# Shaping a nanobody against 6-carboxy-5,6,7,8-tetrahydropterin synthase

The target, 6-carboxy-5,6,7,8-tetrahydropterin synthase from Terriglobia: MTTVTRRYEFSASHRLHSPELSDAENARLFGKCNNPFGHGHNYVLDVTVAGAVDPSTGLILPLPKLDNLIDETVLKLFDHRNINLDVPQFAERVPTTENVILVILELLRQHWNAYLGDTAAQLLHVRIQETERNFFEV

The starting binder, a nanobody (VHH): QVQLQESGGGLVQAGGSLRLSCAASGSDISIYISTWYRQAPGKQREWVATMSRDGLLIYASSVEGRFTLSRDNAKNTVYLQMNSLKPEDTAVYYCNLLRDGVRYWGQGTQVTVSS

The two are predicted to dock like this:
């Protein structure tokens, strides 16, 4: 089994705010990320795929198929969007990067077979870099 | 100006099926992201399923495989087919259209699943 990691980038804004908490509790828990005007990140999304190397092509998978999956699911939903306002899964859920990566994982899982079902490649894990210091993996 | 009318809720036994409809007026549904949410008594409203303008579907894990979202552009209507219903599916179901950060909501339709 060999792995390949493909890197994608998108920009999005968000506010960390829970409607289940008071304003004081939100400010204490989320700090400056609770700013009511929101803030943005340039997210780096790494998708790691495992599979056998195809002897006829030398590849684990045709990378354009993975790119099409990411473009048509993840990037169309998140890129240049306000996650709170534009992403339906976050109407009531706090758009922490922990939750964003879980939504991305479900998008890939639910659509994997439509885009990559004719390959032996398997989704191994997904990683988001939110900032130079913050990384999230599932 | 955009108005949404949900229908199709009701009382059903566990294991049964219902089809919810969300009829839109005042705008063409094909330009919107279409979403169903639900809210059980005493709980926060939760996301159920979404269809993008291009027809991409995604479901909450709790309903995947049991619920099917569809759209009929000629009738300007979004549907939620709910199969294999469980008592935990009991909630008011809300239709939502989203475009450019603006949401339009219906009034909700009650679904009650008895054991």
């Amino acid at each position: 089994m060999t792995t390949v990691t493909r890197r994608y980038e998108f920009s999005a804004s968000h506010r960390l705010h829970s409607p289940e908490l008071s304003d004081a509790e939100n400010a204490r828990l989320f700090g400056k990320c609770n700013n009511p005007f929101g803030h943005g990140h340039n997210y780096v999304l790494d998708v790691t795929v495992a599979g056998a190397v195809d002897p006829s092509t030398g590849l684990i998978l045709p990378l354009p198929k993975l790119d099409n999956l990411i473009d048509e699911t993840v990037l169309k939903l998140f890129d240049h969007r306000n996650i709170n306002l534009d992403v339906p899964q976050f109407a009531e859920r706090v758009p922490t990067t922990e939750n964003v990566i879980l939504v991305i994982l479900e998008l890939l899982r639910q659509h994997w077979n439509a885009y990559l079902g004719d390959t032996a490649a398997q989704l191994l894990h997904v990683r988001i870099q939110e900032t130079e210091r913050n990384f999230f993996e599932v | 100006q955009v108005q949404l009318q949900e229908s199709g809720g009701g009382l059903v036994q566990a294991g049964g099926s219902l089809r919810l409809s969300c009829a839109a007026s005042g705008s063409d549904i094909s330009i919107y992201i279409s979403t169903w949410y639900r809210q059980a008594p005493g709980k926060q409203r939760e996301w159920v399923a979404t269809m993008s303008r291009d027809g991409l579907l995604i479901y909450a894990s709790s309903v995947e495989g049991r619920f099917t979202l569809s759209r009929d552009n000629a009738k300007n209507t979004v549907y939620l087919q709910m199969n294999s219903l469980k008592p935990e599916d009991t909630a008011v179901y809300y239709c939502n259209l989203l475009r450019d950060g603006v949401r339009y909501w219906g009034q909700g339709t009650q679904v009650t699943v008895s054991s």

All structures and outcomes described here came from computational prediction, and none from experiment. Residues are numbered sequentially along each chain, without an antibody numbering scheme.

The site combined target helices with a neighbouring loop. In that loop, Pro88 was surrounded by binder Thr35, Trp47, Thr50 and Leu98, and its backbone accepted a hydrogen bond from binder Tyr37. The nanobody's framework residues Gln44 and Arg45 lay against target Glu92, while its third variable loop, CDR3, hydrogen-bonded to target Asn84, Leu85 and Asp86.

On the helical side, the binder's CDR2 rested on target Thr73, Glu106, Leu107 and His111. Salt bridges joined binder Asp54 to target Lys76, and binder Glu64 to target Arg109.

Each step changed the best design so far, called the reference, and was judged against it. The starting design was the first reference.

## 1. L98H

Binder Leu98, in CDR3, rested against target Asp86 and Pro88. Replacing it with histidine was expected to hurt badly, and the change was dropped. The variant could not be placed reliably on the target, so there were no new contacts to read. A flat, polar ring was probably a poor substitute for a branched hydrocarbon beside the nonpolar ring of proline.

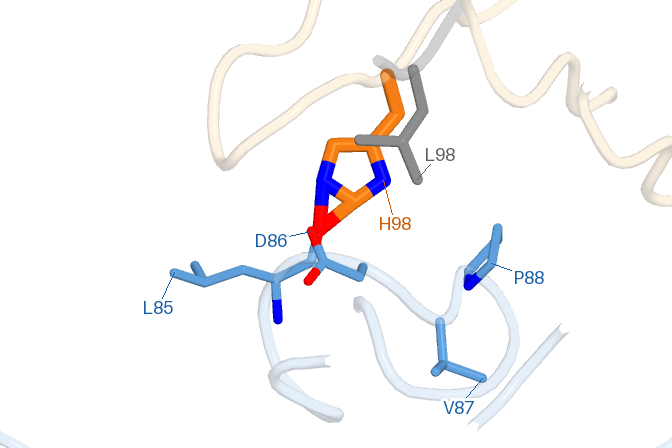
L98H beside target Leu85, Asp86, Val87 and Pro88, with the old side chain in gray, the new one in orange and target residues in blue. These views use one predicted model apiece and draw its polar contacts as dashes; the text goes by what most predictions agree on, which may be fewer bonds.

## 2. L56F + D100A

In the binder's CDR2, Leu56 lay against target Thr73 and His111, while Asp100 in CDR3 only grazed target Asp86. Together, the changes were expected to hurt severely, and neither was kept. No dependable binding arrangement emerged. Phenylalanine may have been too bulky for the leucine's place, or alanine may have altered CDR3, but this step could not separate the effects.

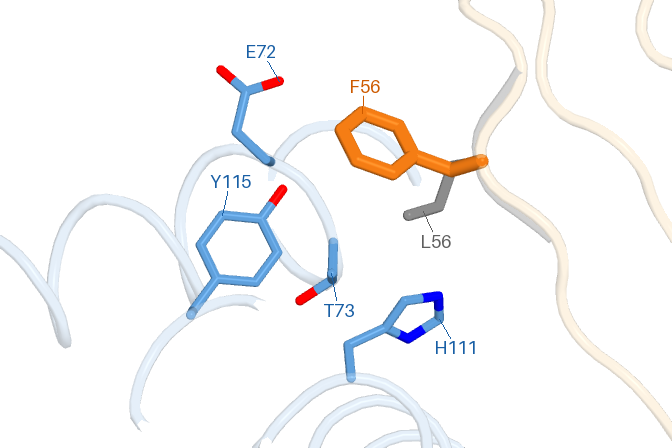
L56F, with the variant overlaid on the earlier pose, near target Glu72, Thr73, His111 and Tyr115.

## 3. Y59S

Binder Tyr59, in CDR2, hydrogen-bonded to target Gln110 through its own backbone. Serine here was expected to hurt a great deal, so tyrosine stayed. The binder's position became uncertain. Since serine has the same backbone groups, the contact alone did not explain the loss. The tyrosine side chain may have helped hold that backbone in place.

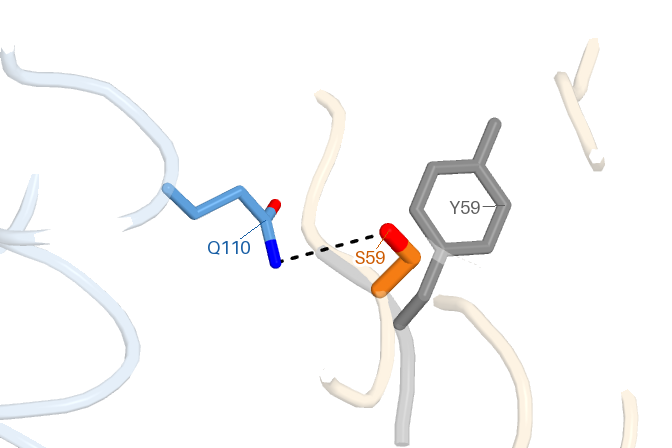
Y59S shown with target Gln110.

## 4. L98Q

Glutamine replaced binder Leu98, the CDR3 residue touching target Asp86 and Pro88. The change was expected to hurt, though less than histidine, and it was not carried forward.

Gln98 still touched target Asp86 and formed hydrogen bonds to the backbone of Leu85 and Asp86. However, it no longer met Pro88, and binder Gly101 lost its backbone hydrogen bond to target Asp86. The new polar contacts apparently did not repay those losses. Polar groups give up bonds to water when they enter an interface, so an added hydrogen bond often yields little.

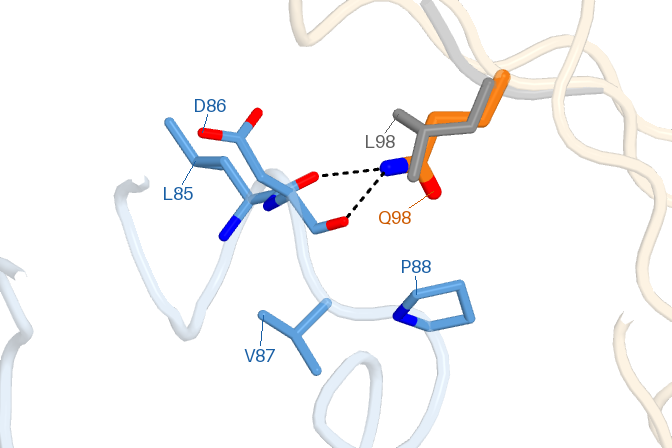
L98Q among target Leu85, Asp86, Val87 and Pro88.

## 5. Y59F + D100H

This step removed the hydroxyl from binder Tyr59, whose backbone bonded to target Gln110, and put histidine at binder Asp100, which brushed target Asp86. The pair was expected to hurt greatly and was discarded. The model found no convincing complex. Although Y59F kept the aromatic ring, it was never tested alone, so either change could have been responsible.

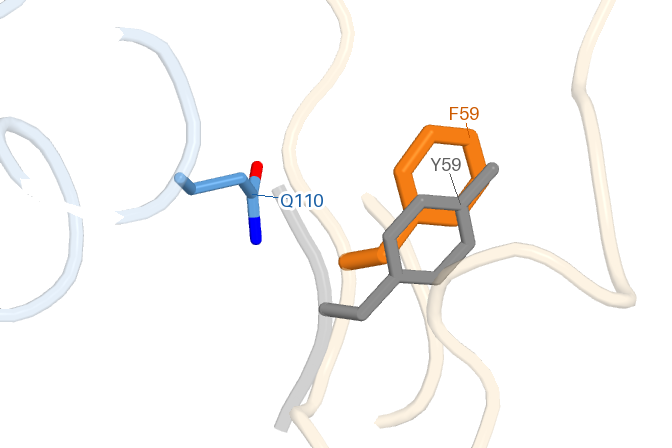
Y59F next to target Gln110.

## 6. L98F

Phenylalanine put a larger hydrophobic group where binder Leu98 met target Asp86 and Pro88. It was expected to hurt badly, leaving the reference as it was. The variant had no trustworthy placement. Nonpolar character alone did not seem to be enough here, and the size and branching of leucine probably mattered too.

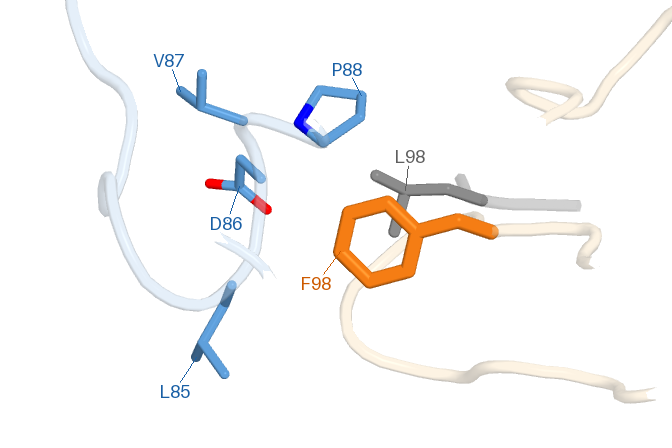
L98F with target Leu85, Asp86, Val87 and Pro88.

## 7. D100E

Binder Asp100 had only a glancing contact with target Asp86, and glutamate kept its charge while adding a methylene group. This change was expected to hurt severely and was rejected. No reliable complex was predicted, a result that so faint a contact did not explain. Aspartate may have supported the shape of CDR3, as its short side chain often does in turns.

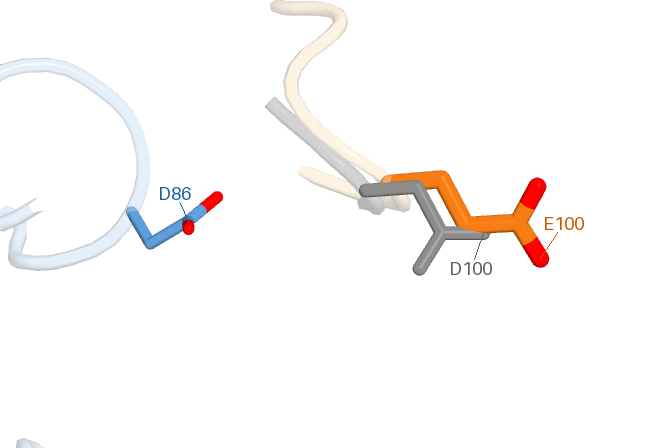
D100E near target Asp86, with the variant superimposed on the earlier pose.

## 8. L56N + R103I

Binder Leu56 touched target Thr73 and His111. In CDR3, binder Arg103 hydrogen-bonded to the backbone of target Asn84 and Leu85 and leaned on Ala91. Changing both was expected to hurt greatly, so the reference stood.

The model could not settle on a binding mode. Asparagine may have weakened the nonpolar packing at position 56, and an isoleucine side chain cannot make arginine's hydrogen bonds. How much each contributed remained unknown.

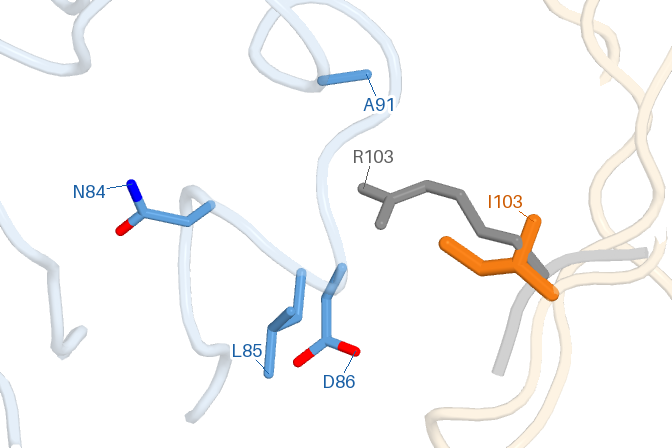
R103I, with the variant overlaid on the earlier pose, beside target Asn84, Leu85, Asp86 and Ala91.

## 9. I31G

Binder Ile31, in CDR1, had no lasting contact with the target. Reducing it to glycine was expected to hurt a great deal, and isoleucine was retained. The resulting complex was too uncertain to interpret, and no lost contact accounted for that. Glycine removes side-chain packing and frees the backbone, so it may have loosened the binder's own structure.

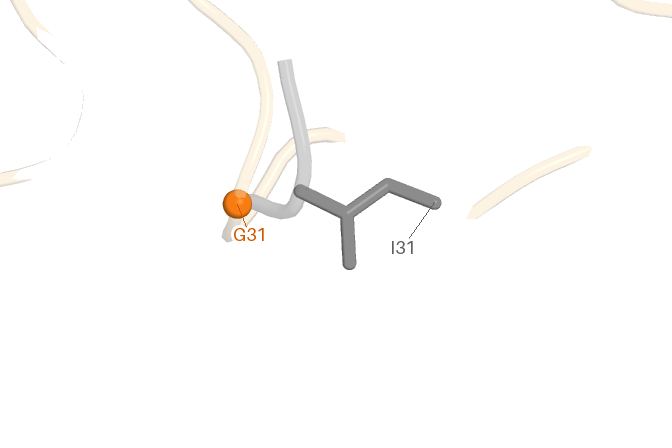
I31G, with no target residue near enough to be drawn.

## 10. T50Y

In CDR2, binder Thr50 was one of the residues surrounding target Pro88. Tyrosine in its place was expected to hurt badly and was not adopted. The binder no longer had a well-defined position. A large aromatic ring probably crowded the space that the small threonine had left for the proline.

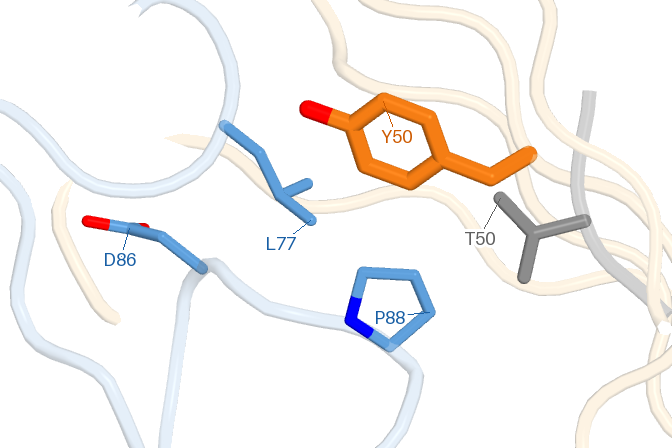
T50Y with target Leu77, Asp86 and Pro88.

## 11. L98N

Asparagine offered roughly the shape of binder Leu98, but presented a polar amide where leucine had touched target Asp86 and Pro88. The swap was expected to hurt severely, and leucine remained. No credible arrangement of the complex was found.

All four replacements at this position fitted a preference for an aliphatic side chain of leucine's size. Glutamine may have suffered least because its extra reach allowed compensating hydrogen bonds.

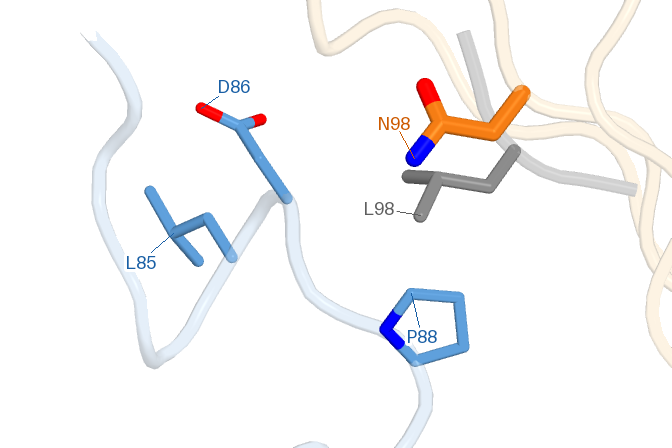
L98N beside target Leu85, Asp86 and Pro88.

## 12. L57F

Binder Leu57, in CDR2, used its backbone to hydrogen-bond to target His111. Phenylalanine was expected to hurt greatly here and was set aside. The variant's placement was unreliable, which the backbone contact did not directly explain. The larger ring might have disturbed how CDR2 sat against the rest of the nanobody.

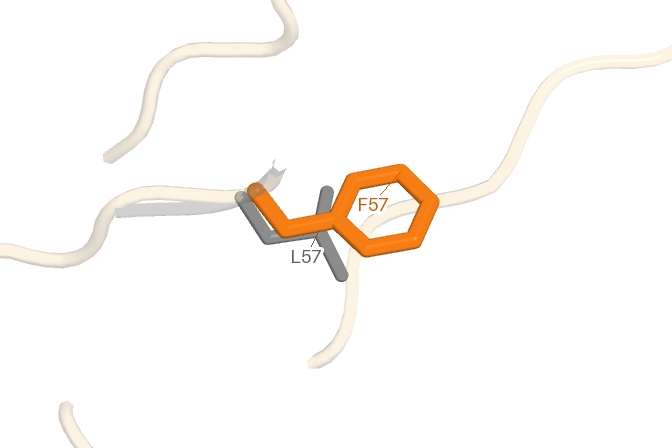
L57F, with no target residue within drawing distance.

## 13. G101V

The backbone of binder Gly101, in CDR3, hydrogen-bonded to target Asp86. Introducing valine was expected to hurt badly, so glycine stayed. The prediction gave no dependable contacts. Glycine allows close approaches and backbone angles that branched valine resists, and the loop probably relied on one of those freedoms.

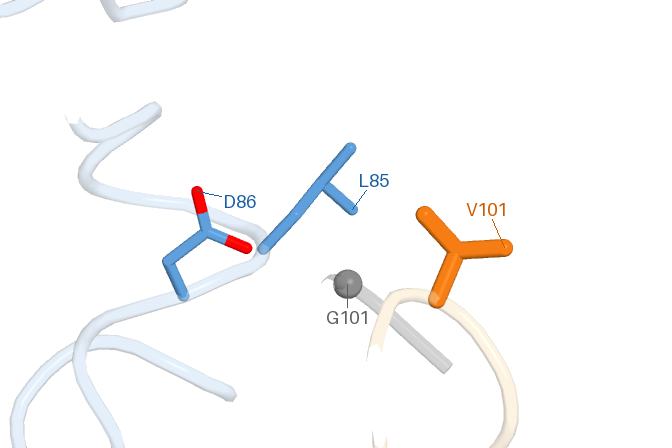
G101V next to target Leu85 and Asp86.

## 14. T35L + D54Q

Binder Thr35, in CDR1, touched target Pro88. Binder Asp54, in CDR2, formed a salt bridge with target Lys76 but also sat near the like charge of Glu72. The combined change was expected to make little difference, and the reference was kept.

The binder, however, took up a different pose. Its Leu35 now lay against target Glu92, while its Gln54 touched target Arg81 and Asp86, hydrogen-bonding to the former and to the backbone of the latter. The similar outcome thus described another interface and did not show that either change suited the original one.

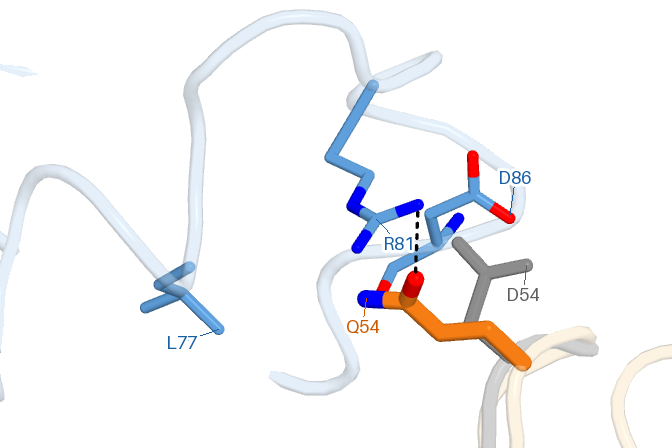
D54Q near target Leu77, Arg81 and Asp86, with the old binder overlaid on the new pose.

## 15. R103H

Histidine replaced binder Arg103, which bonded to the backbone of target Asn84 and Leu85 and touched Ala91. The change was expected to help, and this variant became the reference.

His103 kept the hydrogen bond to the backbone of target Leu85 but gave up the contacts with Asn84 and Ala91. The contacts alone therefore did not explain the gain. Possibly a shorter, mostly neutral side chain reached the target backbone at a lower cost in flexibility and hydration than arginine.

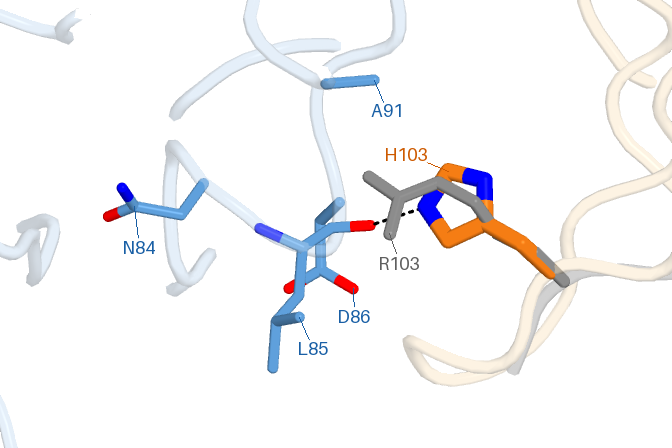
R103H among target Asn84, Leu85, Asp86 and Ala91.

## 16. D54Q

On the reference carrying His103, glutamine removed the charge of binder Asp54, which paired with target Lys76 and lay near Glu72. This was expected to hurt severely, and aspartate was retained.

The model no longer placed the binder with any certainty. The salt bridge was probably worth more than relief from the nearby negative charge. In step 14 the same change had been tolerated, but in a different pose and in a binder carrying Leu35 and Arg103.

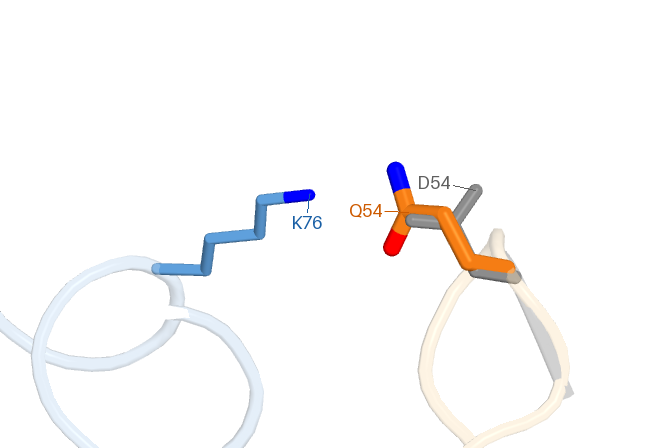
D54Q shown with target Lys76.

## 17. S52T + R99Q

Neither binder Ser52 in CDR2 nor binder Arg99 in CDR3 touched the target consistently. Changing them together was expected to help, and both changes joined R103H in the reference.

Thr52 and Gln99 made no persistent target contact either, so the interface offered no direct explanation. Threonine might have steadied CDR2, or losing a positive charge might have suited CDR3. Neither change could be credited separately.

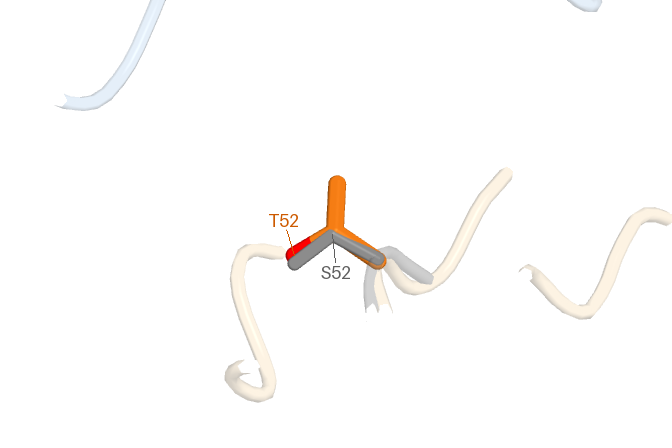
S52T, with no target residue close enough to appear.

## 18. T35F + D100Y

Aromatic rings replaced binder Thr35, which lay against target Pro88, and binder Asp100, which in this reference lightly touched target Arg81 and Asp86. The pair was expected to hurt greatly and was not kept. No clear binding mode remained. Phenylalanine may have crowded the proline, while step 7 suggested that losing Asp100 could be damaging by itself.

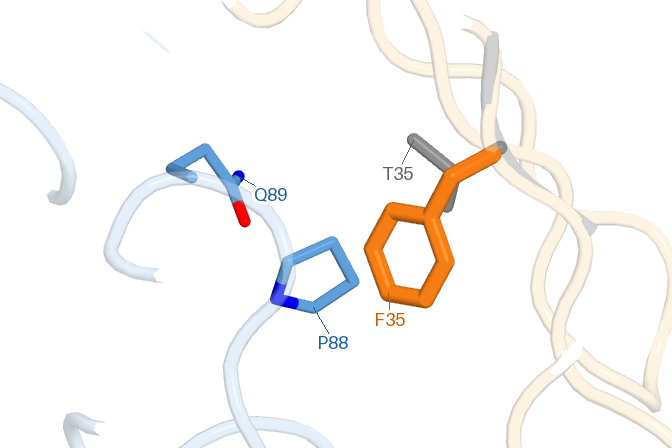
T35F beside target Pro88 and Gln89, with the variant superimposed on the earlier pose.

## The resulting design

The best design was the reference established in step 17: QVQLQESGGGLVQAGGSLRLSCAASGSDISIYISTWYRQAPGKQREWVATMTRDGLLIYASSVEGRFTLSRDNAKNTVYLQMNSLKPEDTAVYYCNLLQDGVHYWGQGTQVTVSS

It carried S52T + R99Q + R103H, which together were expected to help greatly relative to the start. Its interface was predicted with confidence and preserved most of the original contacts. Some like charges remained close together: binder Arg53 and target Arg81, binder Asp54 and target Glu72, and binder Glu64 and target Glu106.

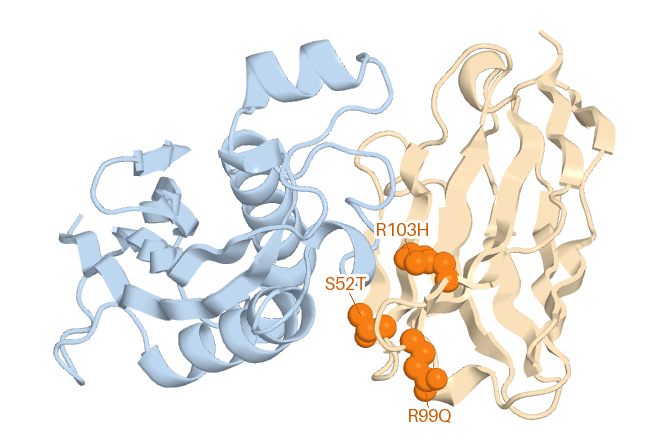
The whole final complex, with the target in pale blue, the binder in pale orange and side chains that differ from the start as orange spheres.

## What this target wants from a binder

The predictions favored a close fit around target Pro88, built from the binder's small Thr35 and Thr50, aromatic Tyr37 and Trp47, and aliphatic Leu98. In CDR3 they preferred aspartate at 100, glycine at 101 and histidine over arginine at 103, where a hydrogen bond reached the backbone of target Leu85.

Along the target helices, the favored binder kept nonpolar Leu56 and Ile58, backbone hydrogen bonds from Leu57 and Tyr59, and a negative Asp54 facing target Lys76. Framework contacts with target Glu92 and Arg109 persisted, although no step tested the framework.

The predictions argued against added bulk around target Pro88, polar or aromatic replacements for binder Leu98, and neutralizing binder Asp54 on its own. They also called for care at residues with little or no target contact, since I31G and D100E were expected to hurt badly, whereas S52T + R99Q was expected to help.